A 71-residue minibinder against a Wenyingzhuangia repeat domain

A phenylalanine flanked by a tyrosine and a glutamate marked the middle of the site on the target, a bacterial repeat domain-containing protein from Wenyingzhuangia. The starting binder paired its fourth strand with the strand carrying this residue and laid its first helix alongside. All structures and binding effects described here were computed, and however plausible, none was measured.

Target: MKRLLFISIFALFLTSCIKDDDDCNLNYRFDTLPVESITLPSSFELNEKYDITINYNLPNSSHNFYQLYFEHNNKERIVAVISYVNEDVSATGPVINKDYTFKLTAAQEDEYIFKIWKGKDENDDDIYETFTVPVIDSSQN

Starting binder: QLSLEDLKDQLRDDGKKISPEEAQRLIAKNGGLDVKPDDASFAIAYIDGNDLVLNYYDEEGKPLMRQRIKQ

Predicted starting complex, target first:
Amino acid sequence: MKRLLFISIFALFLTSCIKDDDDCNLNYRFDTLPVESITLPSSFELNEKYDITINYNLPNSSHNFYQLYFEHNNKERIVAVISYVNEDVSATGPVINKDYTFKLTAAQEDEYIFKIWKGKDENDDDIYETFTVPVIDSSQN
Amino acid sequence: QLSLEDLKDQLRDDGKKISPEEAQRLIAKNGGLDVKPDDASFAIAYIDGNDLVLNYYDEEGKPLMRQRIKQ
């Protein structure tokens, strides 16, 4: 009784992964996706915490969210989305719109300069959309 | 310039596993502590050239965020 059930379960697991071809997701790449928009307040209060939401698109069924890319360069904050692309899935299906929310403590004085990645131009140079958010220190006169 | 070569760094042998709190202290030392990914359980930290790089993961090891602190 248990041995027959174990054999069935074992065969099912092997069937799931023995196909080291089309049914196992072994053929993949990473891609960078544009950030469509970022929702920012008109100003930050120094040392206050904020939820920051970005919006992006998965262009077809082969793309999946992998991670947020976030770069700190002085007052600049660069944001992009990294996707995991399954090469074995047809690049079809609808565009899927997604949000990603992260927490930010406004510890940088004076201003933040957000740069959301919009893709690359003809010369393979990065395109950014830039937003400046002033930081207000209400403790000052 | 953004580069997909940076994504291979998540598998680096010289990465140091640290808590999210240690990552925040490390970022503060390097000129900015302002972003924390939700649900982070640990980070892998390393130096790439002059840059501090942190890759955050949840309890299940799912990647959440990659932070790069430029010098």
């Amino acid at each position: 009784m248990k041995r027959l059930l174990f054999i069935s379960i074992f065969a099912l697991f092997l069937t799931s992964c023995i196909k080291d071809d089309d049914d196992c997701n072994l053929n993949y790449r990473f891609d960078t996706l544009p950030v469509e928009s970022i929702t920012l307040p008109s100003s930050f209060e120094l040392n206050e915490k904020y939820d920051i939401t970005i919006n992006y698109n998965l262009p077809n069924s082969s793309h999946n969210f992998y991670q947020l890319y976030f770069e700190h360069n002085n007052k600049e904050r660069i944001v992009a989305v990294i996707s995991y692309v399954n090469e074995d899935v047809s690049a079809t299906g609808p565009v899927i719109n997604k949000d990603y929310t992260f927490k930010l403590t406004a510890a940088q004085e004076d201003e933040y300069i957000f740069k959301i990645w919009k893709g690359k131009d003809e010369n393979d140079d990065d395109i950014y959309e830039t937003f400046t958010v002033p930081v207000i220190d209400s403790s000052q006169n | 310039q953004l580069s997909l070569e940076d994504l291979k760094d998540q598998l680096r042998d010289d990465g140091k596993k640290i808590s999210p709190e240690e990552a925040q202290r490390l970022i503060a030392k390097n000129g900015g502590l302002d972003v924390k990914p939700d649900d982070a359980s640990f980070a892998i930290a390393y130096i790439d050239g002059n840059d501090l790089v942190l890759n955050y993961y949840d309890e299940e090891g799912k990647p959440l965020m990659r932070q790069r602190i430029k010098q």

Each candidate was built on the working design, the best one so far, and compared with it. Substitutions always refer to the binder.

The first candidate carried P63→Y, replacing a loop proline that rested on the target's Y66. In simulations of the complex, it was predicted to bind far less favorably than the working design. No reliable binding mode emerged. The rigid proline may have shaped the entry into the fourth strand in a way that a larger, more flexible tyrosine could not.

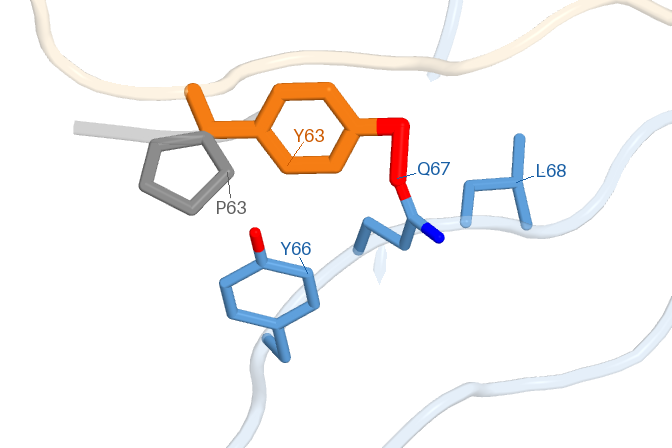
P63→Y near the target's Y66, Q67 and L68, with the old side chain in gray, the new one in orange and target residues in blue. The close-ups each come from a single predicted structure, whose polar contacts are dashed; some don't hold up in repeat predictions, and the text doesn't count them.

The next combined L2→W, D38→W and M65→W. L2 had touched the target's Y69 and W117 and made a backbone hydrogen bond to D126, while D38 lay against K103 and M65 against L68 and F70. The variant was predicted to lose much of its affinity. It could not be placed with confidence, and any of the three bulky rings might have crowded the interface.

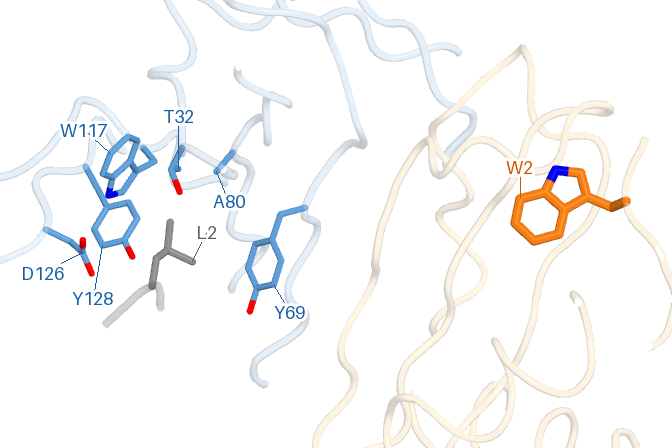
L2→W, laid onto the earlier pose, near the target's Y69, W117 and D126.

L4→W, K36→E and M65→Y followed. L4, in the first helix, had no lasting target contact, K36 grazed the target's K103, and M65 covered L68 and F70. As modelled, this candidate bound much worse and had no dependable pose. A rigid, polar-tipped tyrosine may have fitted poorly where methionine could bend, though the charge reversal at 36 could also have contributed.

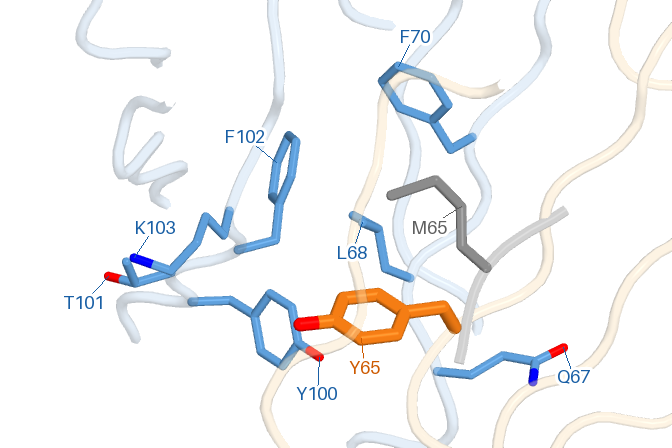
M65→Y near the target's L68, F70 and F102.

Another candidate joined L7→I, M65→L and K70→Q. L7 had sat on the target's F30 and I82, and M65 on L68 and F70. K70 ran along E71, H72 and N73, pairing its backbone with H72. The computed interface was much poorer, with no trustworthy pose. The substitutions were chemically mild, but branching at 65 or the lost positive charge beside E71 might have mattered.

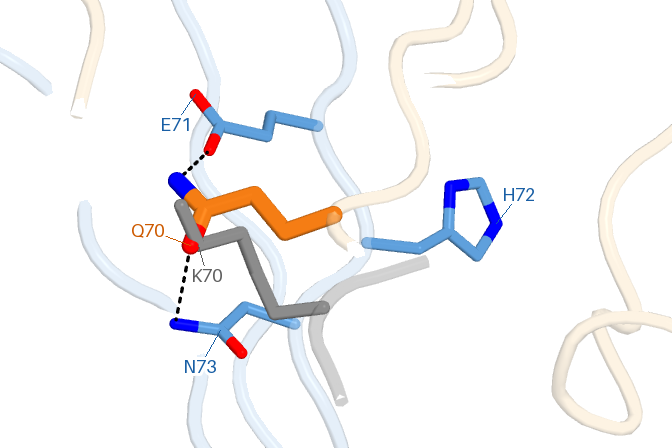
K70→Q beside the target's E71, H72 and N73.

L7→K, D38→Q and M65→F altered the contacts with the target's F30 and I82, K103, and L68 and F70, respectively. The predicted verdict was a badly impaired binder. Its placement was uncertain, and a lysine on a hydrophobic patch was one plausible cause. All four replacements of M65 had now accompanied large losses, although none was tested alone.

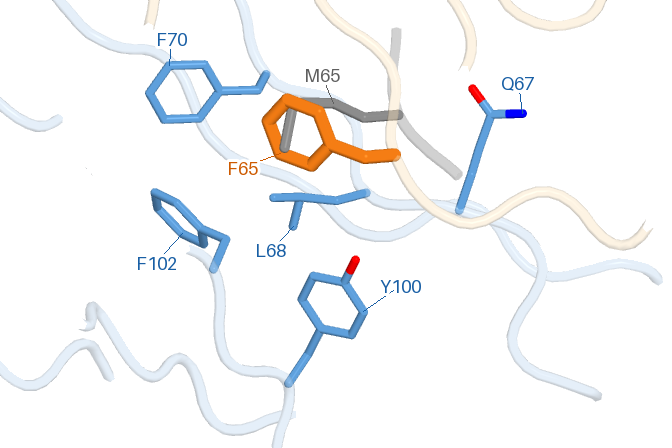
M65→F near the target's L68, F70 and F102.

Next came L7→F, D38→T and R66→F. Besides the L7 and D38 contacts just described, this involved R66, which lay over the target's Q67 and Y69 and paired its backbone with L68 and F70. In the modelled complex, the variant bound about as favorably as the working design. F7 additionally reached the target's Y66, Q67 and Y69, T38 only brushed T101 and K103, and the new F66 kept the arginine's contacts. The binder's K8 and L11 gained packing while Q10 and R68 lost some, so the changes may have cancelled.

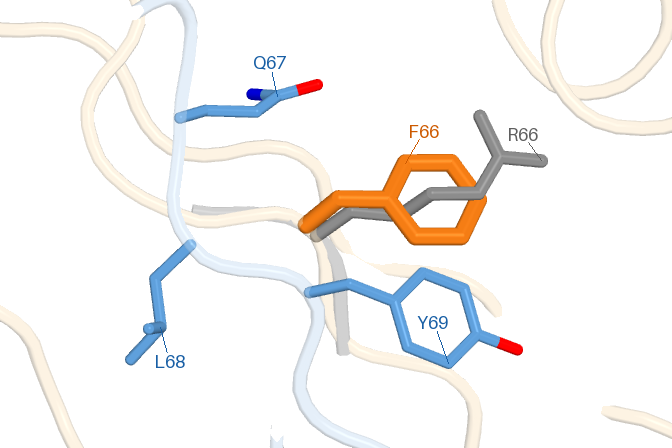
R66→F beside the target's Q67, L68 and Y69.

L4→W was then combined with R66→K and Q67→S. L4 had no steady partner, R66 covered the target's Q67 and Y69, and the binder's Q67 hydrogen-bonded to H72. This candidate was expected to retain roughly the same affinity. In a shifted pose, W4 found no stable contact, K66 kept the backbone pairing and Y69, and S67 lost the hydrogen bond. That bond therefore seemed dispensable.

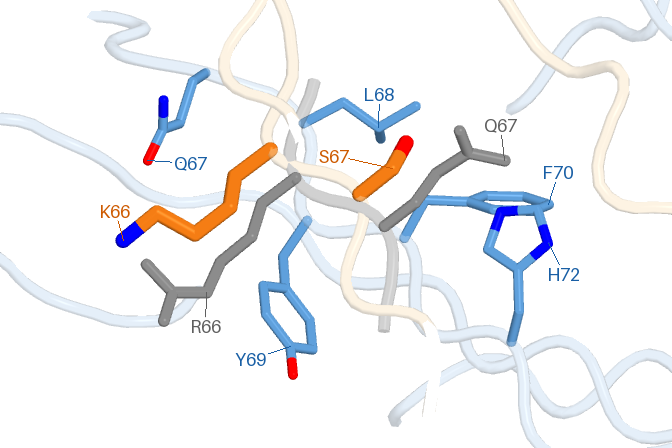
R66→K and Q67→S opposite the target's strand from Q67 to H72.

V35→Y, R66→A and K70→N came together. V35, in the first strand, had nestled among the target's F70, H72, F102 and L104, while R66 and K70 lined the paired strand. The variant was modelled to bind far worse and gave no credible pose. Tyrosine was probably too large for the valine's niche, but shortening the other two side chains may also have cost packing.

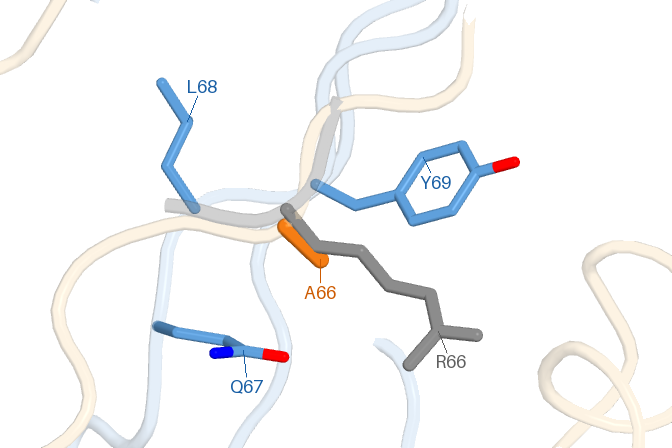
R66→A beside the target's Q67, L68 and Y69.

L64→K was tested alone. The leucine had hydrogen-bonded to the target's L68 and Y100 through its backbone. The computed interface was about equal to that of the working design. Lysine kept both bonds, suggesting that the main chain did the work here.

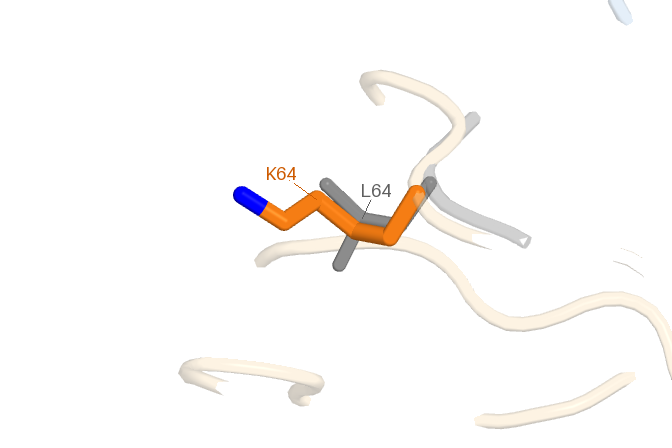
L64→K, with the old binder laid onto the new pose and no target residue close enough to draw.

G32→D, I69→L and K70→L made up the next candidate. G32, in a loop, had skimmed the target's H72, I69 leaned on it, and K70 touched E71, H72 and N73. The prediction was an impaired binder. D32 made only faint contact with H72 and R77, and L69 still met H72. L70 kept its backbone bond but no longer packed against H72. That loss, or the missing charge near E71, could have been responsible, as could the loop's loss of a flexible glycine.

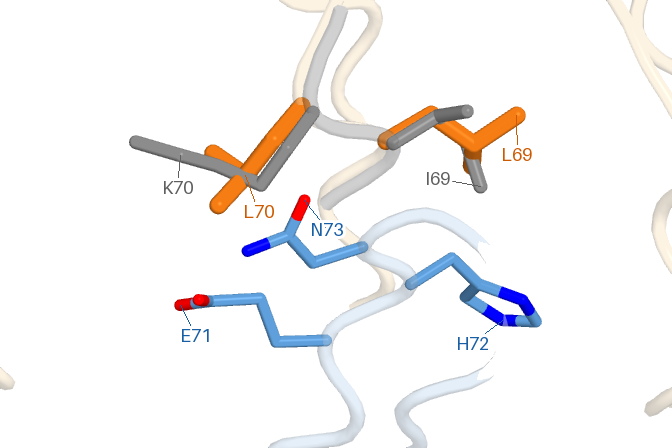
K70→L and I69→L beside the target's E71, H72 and N73.

D6→S, L7→F and R68→E were tried next. D6 had brushed the target's Y69, L7 sat on F30 and I82, and R68 lay over Y69 and E71 while pairing with F70 and H72. Computed binding was about as favorable as before. The pose shifted, leaving S6 and F7 without steady contacts. E68 kept the pairing and hydrogen-bonded to Y69, but approached the like-charged E71. The binder's D34 lost its bonds to R77 and Y112 while gaining packing on T105. The contacts did not readily explain the even result.

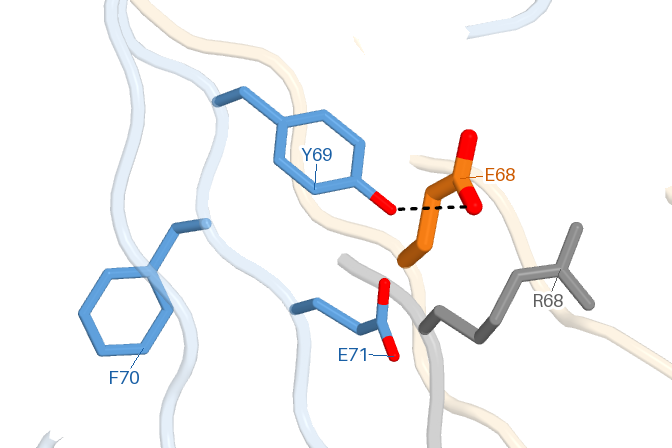
R68→E beside the target's Y69, F70 and E71.

Another set comprised Q10→H, D34→Y and K70→T. Q10 had hydrogen-bonded to the target's Y66 and Q67, and K70 lay along E71 to N73. D34 formed a salt bridge with R77, a hydrogen bond to Y112 and a backbone bond with T105. A large drop in affinity was predicted, and no pose was convincing. Tyrosine may have crowded the aspartate's polar site, although the other substitutions could not be excluded.

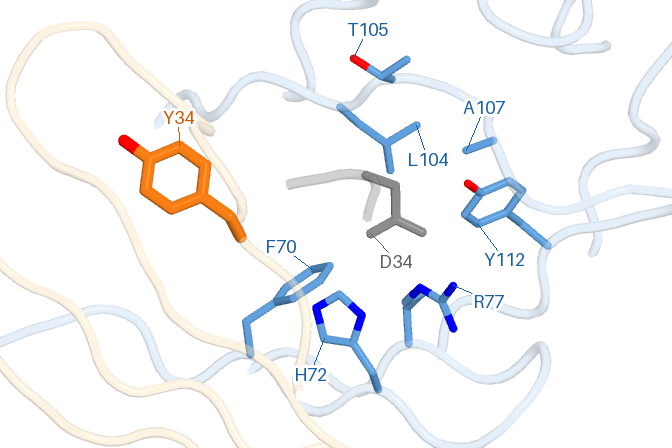
D34→Y, laid onto the earlier pose, near the target's R77, T105 and Y112.

L4→F, on its own, replaced the helix leucine that lacked a steady target contact. The variant was modelled to bind better, and it became the working design. The pose shifted, F4 lightly touched the target's F30 and T32, and the binder's Q10 stopped packing on Y66. Such faint contacts hardly explained the gain, though the ring may have helped reseat the helix.

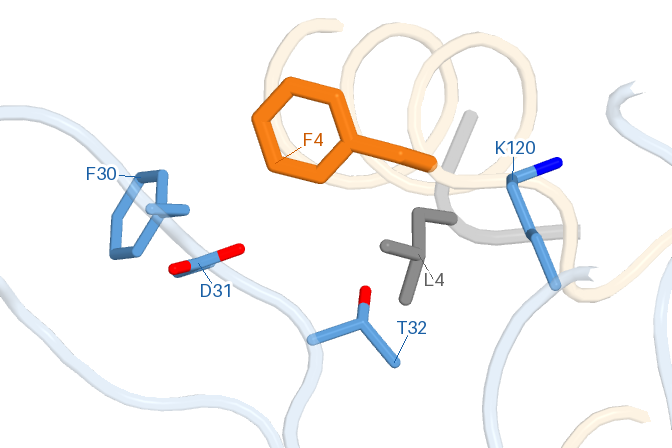
L4→F, with the old binder laid onto the new pose, near the target's F30, D31, T32 and K120.

On this background came L2→Q, R68→S and I69→Q. L2 and R68 had both rested on the target's Y69, and the binder's I69 on H72. The computed interface was far weaker. Q69 still met H72 and S68 kept its backbone pairing, but neither Q2 nor S68 packed on Y69, and the binder's L7 left I82 as the pose moved. Uncovering the tyrosine was a likely contributor.

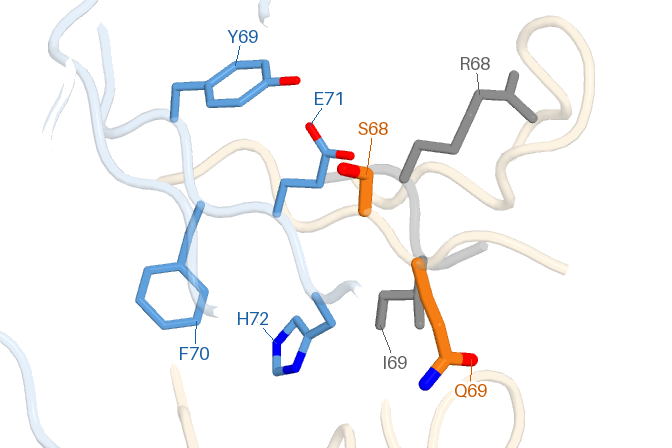
R68→S and I69→Q, with the old binder laid onto the new pose, opposite the target's Y69 to H72.

F42→M changed a second-strand residue with no persistent target contact. It was predicted to be a severely impaired binder. Methionine made no steady contact either, yet the pose shifted and the binder's L7 lost the target's I82. The phenylalanine may have supported the binder's own fold.

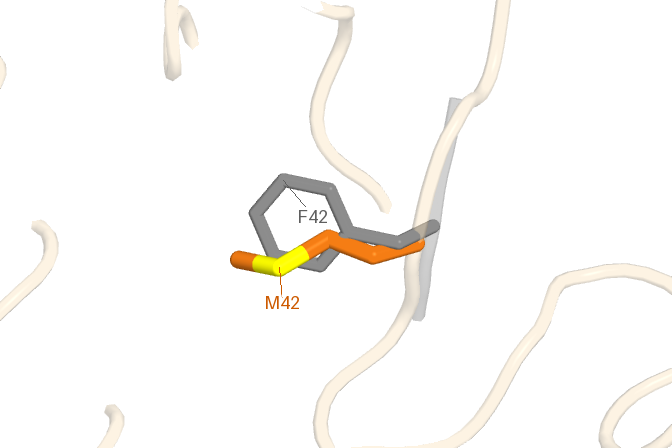
F42→M, with no target residue close enough to draw.

K8→A, K36→F and N55→D were introduced together. K8 in the helix and N55 in the third strand had no stable contacts, while K36 paired its backbone with the target's K103. This variant was predicted to bind more favorably, and all three substitutions entered the working design. A8 packed on the target's F30 and D31, F36 kept the backbone bond, and D55 stayed out of contact. In the shifted pose, F4 gained I78, Y128 and a backbone bond to D126. The small alanine may have let the helix settle closer, and removing a lysine near K103 may have eased repulsion, but neither effect was isolated.

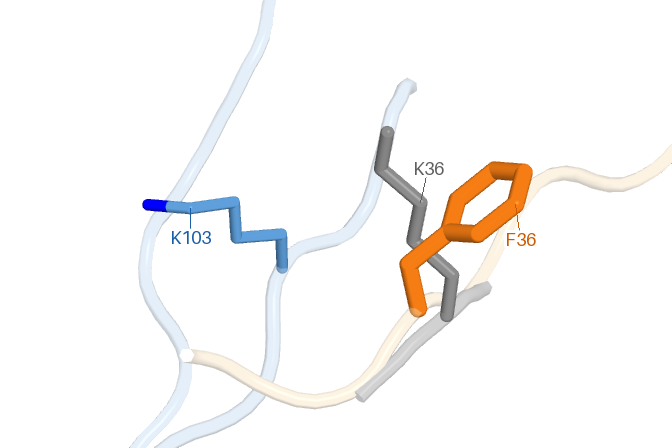
K36→F beside the target's K103.

F4→Y, A8→S and R66→E followed. F4 had been enclosed by the target's Y69, I78, A80, W117 and Y128, with backbone bonds to T32 and D126. A8 touched F30 and D31, and R66 covered Y69. The variant was expected to lose a great deal of affinity. It adopted a different pose, in which Y4 and S8 had no steady contacts and E66 kept only its backbone pairing. The added hydroxyls were plausibly unsuited to the helix's closely packed, largely hydrophobic seat.

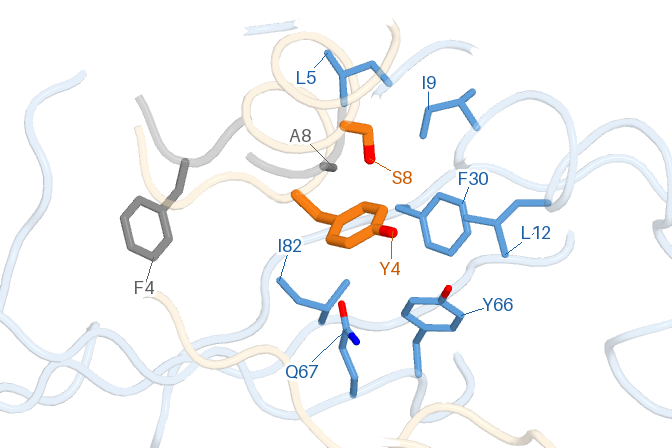
F4→Y and A8→S, with the old binder laid onto the new pose, near target residues including F30, Y66, Q67 and I82.

F36→Y added a single hydroxyl to a residue whose backbone paired with the target's K103. Modelled binding was much worse. The backbone bond survived and the binder's Q67 and K70 gained contacts with H72, but the pose shifted and F4 lost the target's Y69, I78 and A80. The cost seemed to arise at the helix, although the contacts did not show how the hydroxyl caused the shift.

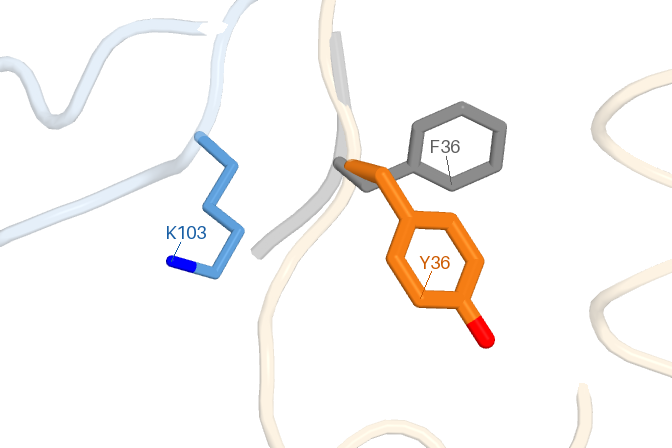
F36→Y beside the target's K103.

L2→I altered a loop residue that by then had no steady target contact. The computed interface was about as good as that of the working design, which was retained. I2 merely grazed the target's D126, consistent with a peripheral role in this pose.

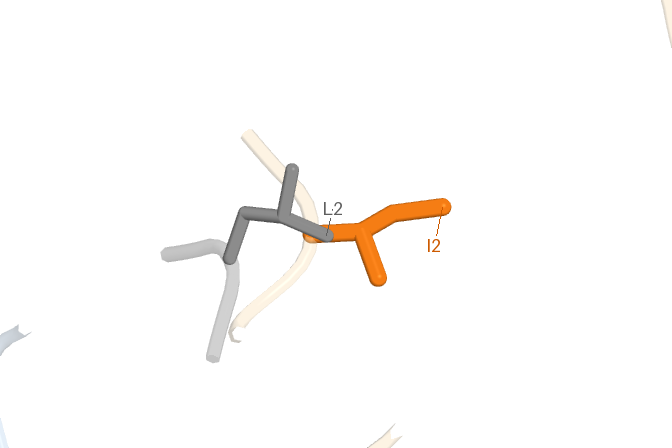
L2→I, with no target residue close enough to draw.

The best design overall carried L4→F, K8→A, K36→F and N55→D. Its interface was confidently modelled, and it was predicted to bind far better than the starting binder.

Final binder: QLSFEDLADQLRDDGKKISPEEAQRLIAKNGGLDVFPDDASFAIAYIDGNDLVLDYYDEEGKPLMRQRIKQ

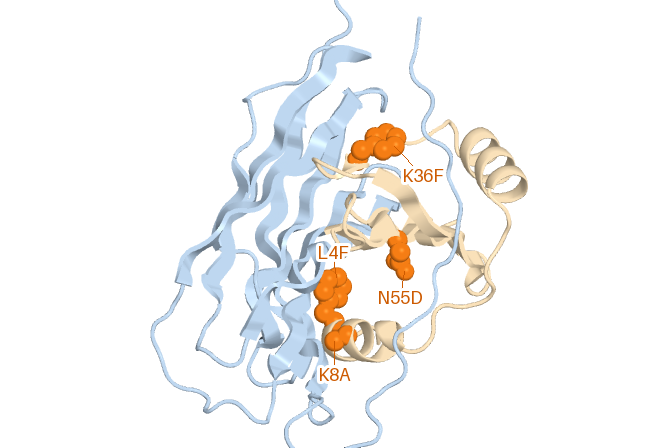
The final complex, with the target in pale blue, the binder in pale orange and the side chains that differ from the start as orange spheres.

For this target, the predictions favored a strand paired with its L68, F70 and H72, backed by a closely seated helix. On the helix, they favored phenylalanine at binder position 4, among the target's Y69, I78, A80, W117 and Y128. Alanine at 8 and leucines at 7 and 11 covered the surface around F30 and I82. On the other side of the paired strand, the favored residues were a compact valine at 35 and a flexible methionine at 65 against the target's F70 and F102, with aspartate at 34 facing R77 and Y112. Binder positions 64, 66 and 68 tolerated some variety, provided the backbone pairing held and, apparently, the target's Y69 stayed covered.

The predictions argued most directly against tyrosine at binder positions 36 and 63 and methionine at 42, each tested alone. Less certainly, because other substitutions came with them, they disfavored hydroxyls at 4 and 8, lysine at 7, bulky rings at 34 and 35, and replacement of M65 or K70.